Engineer: The target is the anti-sigma F factor antagonist from Eubacteriales: MDISFDVIGKNMIITMEKELDHHNAEIVRNAADKYIYTNKITNIIFDFKKTIFMDSSGIGVILGRYKMVSTLGGKISVVNVRPEVERILLLSGLYKLIKKYESLEEALENENV

The starting nanobody, numbered sequentially along its chain, is: EVQLVESGGGLVQPGGSLRLSCAASGRTHGSFAYGWFRQAPGKGRELVASIIPAVGFTYYPDSVEGRFTISRDNAKRMVYLQMNSLRAEDTAVYYCAAIGSSRARGIQFYWGQGTQVTVSS

The two are predicted to dock like this:
């Protein structure tokens, strides 16, 4: 199962795998930066429906993407966050910078308004 | 084993300042953050500041934002909490923590012994 990337309007949807660790974080960083540069997207939505583990490398990826899209006036959103990942996002303080939605549909509706 | 030792607590008047220090020793492998927590009598521990050393990101809840500052000296293995404009509701035992995440155990906290901060007129 591979990490997948979809584009809807100015939104890039990144569907993560079971884990967001050092290896997967590098893959996400490289692909997301390429898509942002070539496809003129401004927002990123991380879909964590499959994700049950994240470490500090994952936090770094999210923060780095936040810094990048913010210079373009864009936002980072997360959807389908499981309890394990929710605890890490909450304790890290990232919810001050990113928005959580309960579903991809909700995120797309709010980011298109 | 991670060992954390807090110091710098004490009695202070409202509006005053204190600087808490946390000396970290031992193995911190797997830790993604350091934090300061506080516990008032009869309440659970509450996070008041965290720092993620790998990226330098800091977090504060609204109750202390603008008044508290966490910092780290990696070479000295120290974590600090500068507390300004202290209020009576800041009275608590303050704990330094190292915060880790692992696949097998989830989130783990490694705690110091705590240092009392009392804000009283």
């Amino acid at each position: 199962m591979d990490i997948s990337f979809d584009v809807i309007g100015k939104n890039m949807i990144i569907t993560m795998e079971k884990e967001l660790d050092h290896h997967n974080a590098e893959i996400v960083r490289n692909a997301a930066d390429k898509y942002i540069y070539t496809n003129k997207i401004t927002n990123i939505i991380f879909d964590f429906k499959k994700t049950i583990f994240m470490d500090s490398s994952g936090i770094g990826v999210i923060l780095g993407r936040y810094k990048m899209v913010s210079t373009l006036g864009g936002k980072i959103s997360v959807v389908n966050v499981r309890p394990e990942v929710e605890r890490i996002l909450l304790l890290s303080g990232l919810y001050k910078l990113i928005k959580k939605y309960e579903s991809l549909e909700e995120a797309l509706e709010n980011e298109n308004v | 084993e991670v060992q954390l030792v807090e110091s710098g607590g004490g009695l202070v008047q409202p509006g005053g300042s204190l600087r808490l220090s946390c000396a970290a020793s031992g193995r911190t492998h797997g830790s993604f953050a350091y934090g300061w927590f506080r516990q008032a009598p009869g309440k659970g521990r509450e996070l008041v500041a965290s720092i993620i050393p790998a990226v330098g990101f800091t977090y504060y809840p609204d109750s202390v934002e603008g008044r508290f500052t966490i910092s780290r000296d990696n070479a000295k293995r120290m974590v600090y909490l500068q507390m300004n404009s202290l209020r009576a509701e800041d009275t608590a035992v303050y704990y330094c923590a190292a915060i880790g995440s692992s696949r097998a155990r989830g989130i783990q906290f490694y705690w110091g012994q705590g240092t009392q901060v009392t804000v009283s007129s």

Analyst: All structures and effects here come from computation, and none from experiment.

Engineer: Does F32→Y, in the binder's CDR1, disrupt association with the target?

Analyst: Yes, association is predicted to suffer. F32 rests against the target's helical S56 and I59, while the tyrosine variant cannot be placed reliably. The added hydroxyl may be hard to accommodate beside a hydrophobic side chain like I59.

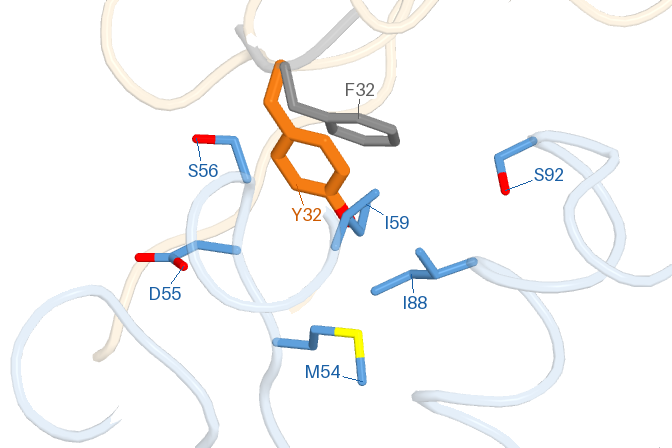
F32→Y is shown near target S56, I59 and I88, with the old side chain gray, the new one orange and target residues blue. In every panel, a dashed line is a polar contact in that particular model; some don't hold up in repeat predictions, and the text doesn't count them.

Engineer: Is R103→I, in CDR3, tolerated without loss of affinity?

Analyst: No, predicted affinity drops. R103 lies against target E19 and F53 and forms salt bridges with E19 and D21. Isoleucine has no charge to offer those acidic loop residues, which may be why its binding pose is uncertain.

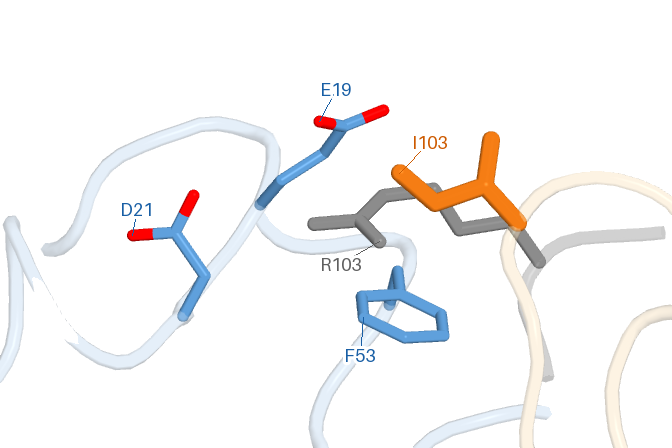
R103→I is shown with target E19, D21 and F53.

Engineer: What is your best estimate for S50→N with Y59→D, both in CDR2: stronger, weaker or preserved binding?

Analyst: Weaker, by this estimate. S50 only grazes target L91 and S92, while Y59 leans on G93 and K96. Aspartate might seem a partner for that lysine, but it gives up the ring's broad surface. No dependable pose emerges, and neither swap can be blamed individually.

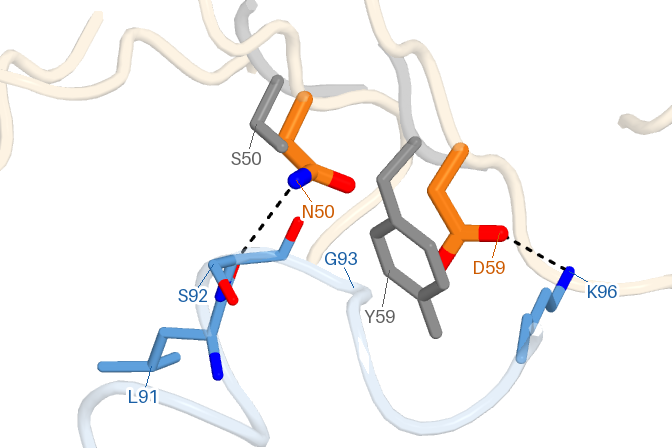
S50→N and Y59→D are shown with target L91, S92, G93 and K96.

Engineer: Does S101→K, in CDR3, disrupt association?

Analyst: Yes, severely, in the prediction. S101 hydrogen-bonds to the backbone of target M54, and the lysine variant finds no convincing placement. A long, charged side chain probably fits poorly so close to the target's main chain.

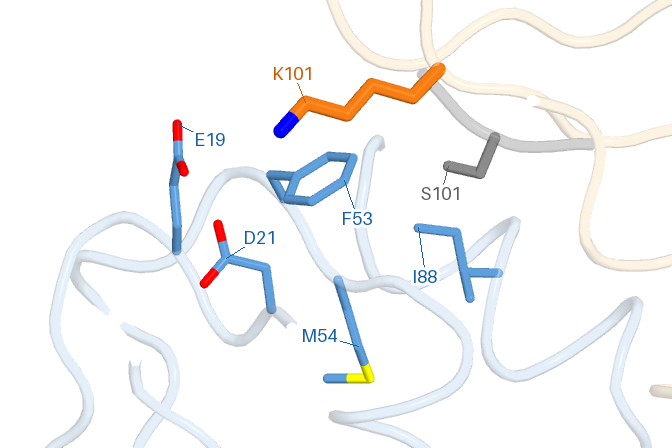
S101→K is shown with target E19, D21, F53, M54 and I88.

Engineer: Is I107→P, also in CDR3, tolerated?

Analyst: Yes, and predicted affinity even improves. I107 touches target R87, I88 and L91, whereas proline meets E84. Elsewhere, binder F32 gains target D55, F37 reaches L91, and S50 hydrogen-bonds to the backbone of S92. Proline restricts the backbone, so it may shape the loop in a way that seats the whole binder better. This becomes the running best.

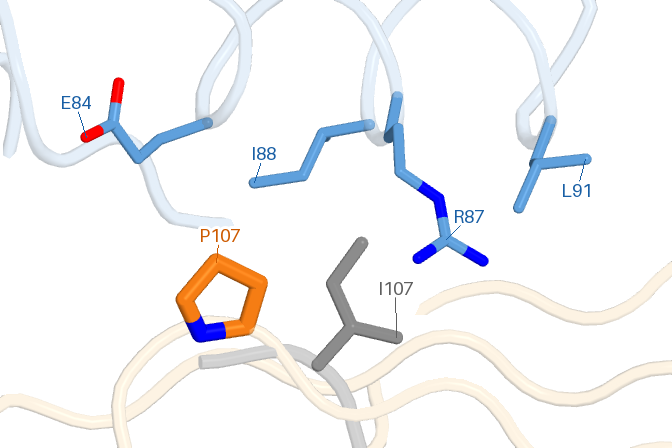
I107→P is shown with target E84, R87, I88 and L91.

Engineer: Would you expect S50→Q to strengthen, weaken or preserve binding?

Analyst: I expect it to weaken greatly. S50 now sits against target S92 and bonds to its backbone. Glutamine can hydrogen-bond too, but its greater length probably crowds this close approach. The model gives no trustworthy pose to check that against.

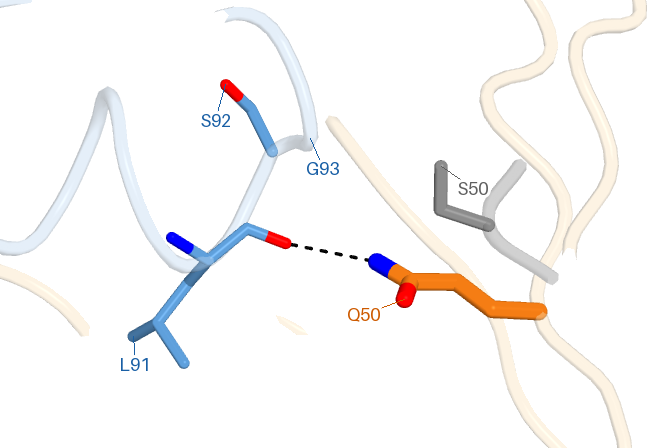
S50→Q is shown with target L91, S92 and G93.

Engineer: Does S101→N disrupt association?

Analyst: Yes, predicted association is weaker. Asparagine keeps serine's hydrogen bond to the target's M54 backbone and adds contact with F53, while binder R103 gains contact with E19. These contacts don't explain the decline.

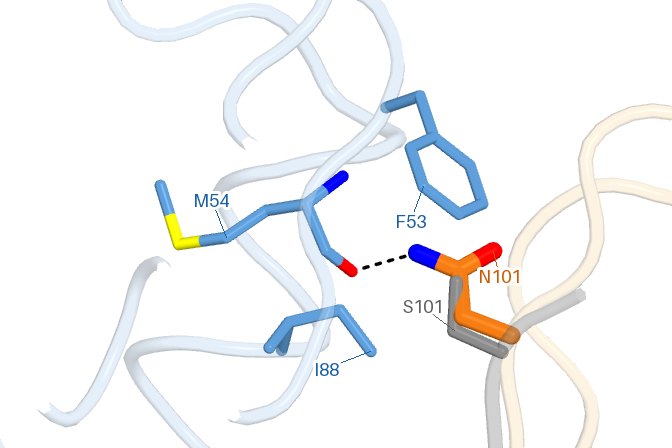
S101→N is shown with target F53, M54 and I88.

Engineer: Can the binder take F57→W, in CDR2, without losing affinity?

Analyst: Yes, and computed affinity rises. Tryptophan keeps phenylalanine's contacts with the target leucines L63, L94 and L97 and adds a hydrogen bond to the S92 backbone. Binder R103 also gains contact with E19. An indole seems well suited here, offering a nonpolar face and an NH donor together. W57 joins P107 in the running best.

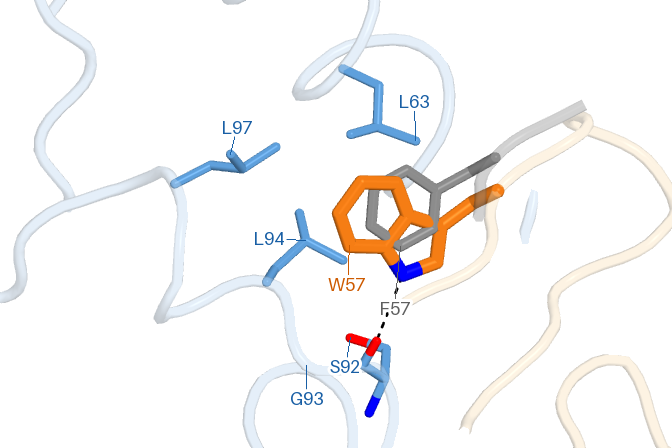
F57→W is shown with target L63, S92, L94 and L97.

Engineer: What is your estimate for S101→I: stronger, weaker or preserved?

Analyst: Roughly preserved, by this estimate. Isoleucine gives up the bond to target M54, keeps the F53 contact that serine now has, and reaches I88. Binder F32 gains I59 and I52 gains S92, but F37 loses L91, W57 loses L94, and S50 loses its bond to S92. The gains and losses appear to cancel, and the running best keeps serine.

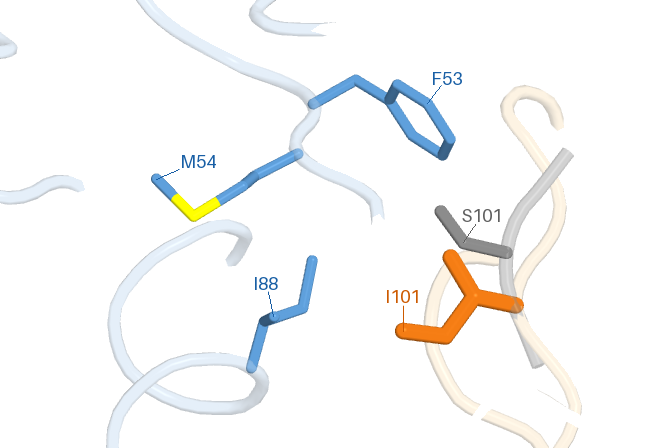
S101→I is shown with target F53, M54 and I88.

Engineer: Does W57→K together with Y59→L disrupt association?

Analyst: Yes, the predicted disruption is large, and the pose becomes unreliable. The pair removes the rings that cover the target's leucine patch and its G93 and K96, along with tryptophan's bond to S92. A charge among leucines is plausibly costly, though the effects of the two swaps cannot be separated.

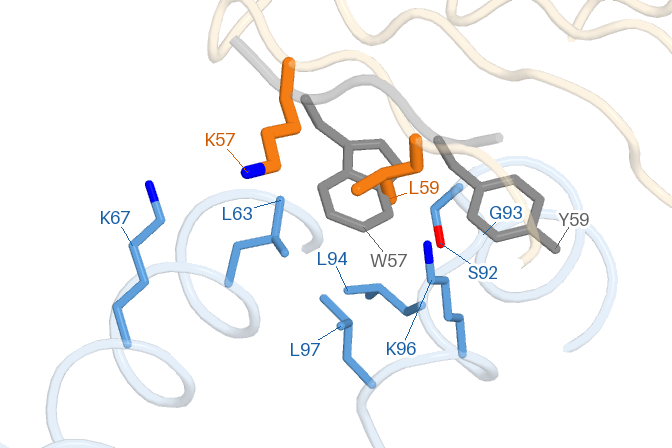
W57→K and Y59→L are shown with target L63, S92, G93, L94, K96 and L97.

Engineer: Are A33→I in CDR1 and S102→T in CDR3 tolerated together?

Analyst: No, modelled affinity falls. A33 has no consistent target contact, whereas isoleucine reaches S56 and L91. Position 102 only brushes target F53 either way. Binder S50 gains contact and a backbone bond with L91, and I52 gains S92, but F32 loses D55, S56 and I88. The extra bulk may displace the neighbouring F32, although neither swap is isolated.

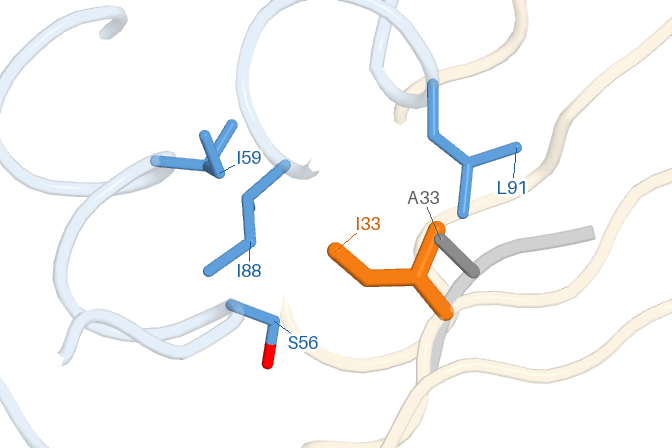
A33→I is shown with target S56, I59, I88 and L91.

Engineer: By your estimate, does I99→L in CDR3 strengthen, weaken or preserve binding?

Analyst: It preserves it, more or less, in the prediction. Leucine keeps isoleucine's contact with target L91 and adds I88. Binder S50 gains a bond to the L91 backbone and I52 meets S92. The extra contacts bring no clear benefit, so I99 stays.

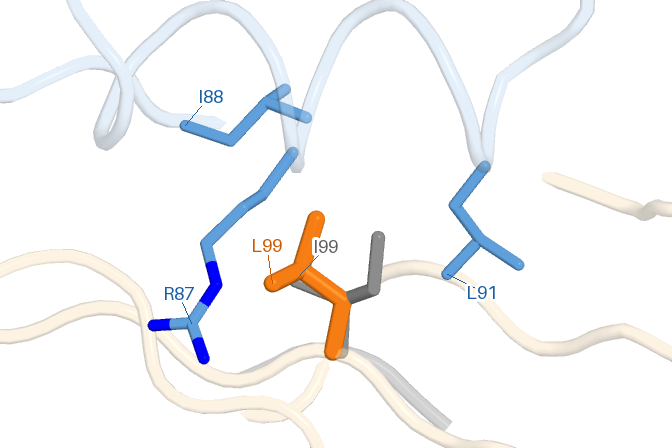
I99→L is shown with target R87, I88 and L91.

Engineer: Does A54→D, in the binder's CDR2, disrupt association?

Analyst: No, predicted association is essentially unaffected. Alanine hardly reaches target S56, while aspartate hydrogen-bonds to it. That bond may only repay the cost of drawing a carboxylate away from water. The swap is not carried forward.

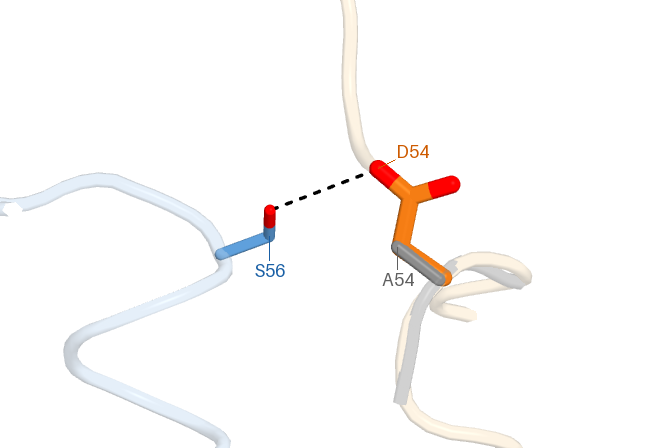
A54→D is shown with target S56.

Engineer: Is R103→G tolerated without loss of affinity?

Analyst: No, affinity is predicted to fall. Glycine makes no lasting target contact, so the salt bridges to E19 and D21 go, as does arginine's contact with F53. Binder P107 shifts from E84 to F53, and F32 loses I88. Gains by S50 at L91 and I52 at S92 don't compensate. As with isoleucine, the missing charge is a likely cause.

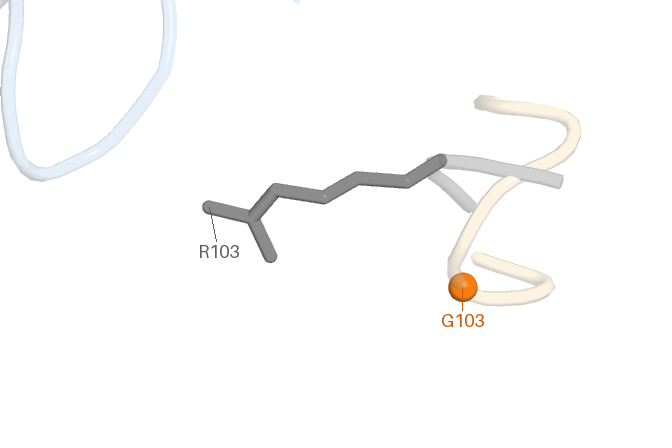
R103→G is shown with the old binder laid onto the new pose and no target residue close enough to be drawn.

Engineer: What is your best estimate for S101→N combined with S102→T?

Analyst: Binding strengthens greatly, by this estimate. Asparagine keeps the bond to the target's M54 backbone and trades F53 for I88, while threonine still only skims F53. Binder F32 gains L91, I52 gains S92, and the bond from S50 moves from the S92 backbone to that of L91. F37 loses L91 and V55 loses G60.

Each swap has appeared in a variant that fared worse, N101 before W57 was present and T102 alongside I33. The benefit may therefore depend on their pairing or their surroundings, and neither earns the credit alone. Both enter the running best.

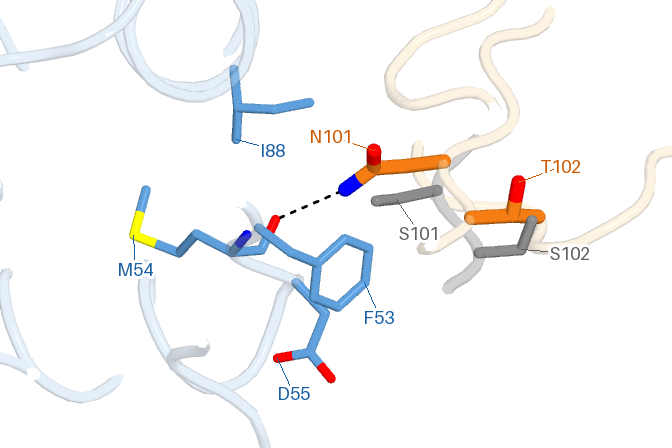
S101→N and S102→T are shown with target F53, M54, D55 and I88.

Engineer: On this background, does I99→L disrupt association?

Analyst: Yes, and the predicted loss is large. Leucine again adds target I88 to L91. Binder A33 and F37 gain L91 and S50 bonds to the S92 backbone, but F32 loses L91, Y59 loses S92 and P107 loses I88. The swap was neutral earlier, so the loop with N101 and T102 may be less forgiving of a change in side-chain branching.

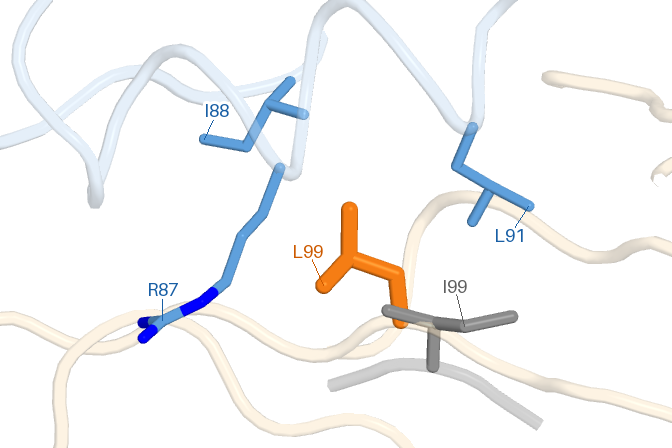
I99→L is shown in the N101 and T102 background with target R87, I88 and L91.

Engineer: Is the reversal W57→F tolerated?

Analyst: No, some predicted affinity is lost. Phenylalanine keeps target L63 and L97 and also touches S92, G93 and L94, but it cannot make the hydrogen bond to the S92 backbone. Binder F109 gains L91, while F32 loses L91, V55 loses S56 and Y59 loses S92. Together with the forward swap, this suggests that the indole's bond matters more than the added contacts.

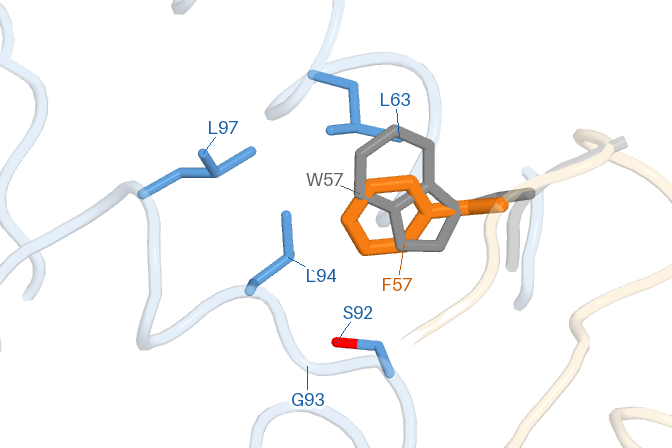
W57→F is shown with target L63, S92, G93, L94 and L97.

Engineer: Which design is best overall?

Analyst: The one carrying F57→W, S101→N, S102→T and I107→P. It has a confidently modelled interface and is predicted to bind far better than the start. Its sequence is: EVQLVESGGGLVQPGGSLRLSCAASGRTHGSFAYGWFRQAPGKGRELVASIIPAVGWTYYPDSVEGRFTISRDNAKRMVYLQMNSLRAEDTAVYYCAAIGNTRARGPQFYWGQGTQVTVSS

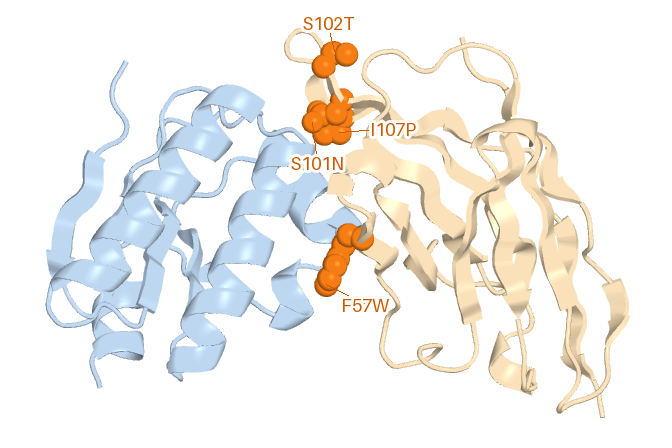
The final complex is shown with the target pale blue, the binder pale orange and the side chains that differ from the start as orange spheres.

Engineer: What does this target want from a binder?

Analyst: The predictions favor nonpolar cover for its helical surface, with hydrogen bonds to its backbone. Binder F32 spans target I59, I88 and L91, supported by I52 at I59 and by L47 and I99 at L91. Tryptophan at 57 covers L63 and L97 while bonding to S92. Position 50 appears to need a small polar side chain, and proline is favored at 107, against E84, R87 and I88. Asparagine at 101 bonds to target M54, but is favored only in the design that also has T102 and W57.

Complementary charges complete the interface. Binder R103 pairs with target E19 and D21, while D62 and E65 pair with target K96, which also meets the ring of Y59 and the backbone of Y60.

The predictions argue against tyrosine at 32, glutamine at 50, lysine at 101, removing the arginine at 103, replacing the rings at 57 and 59 together, and leucine at 99 in the final loop. Extra contacts alone do not reliably improve predicted binding, and a swap's effect can change with the residues around it.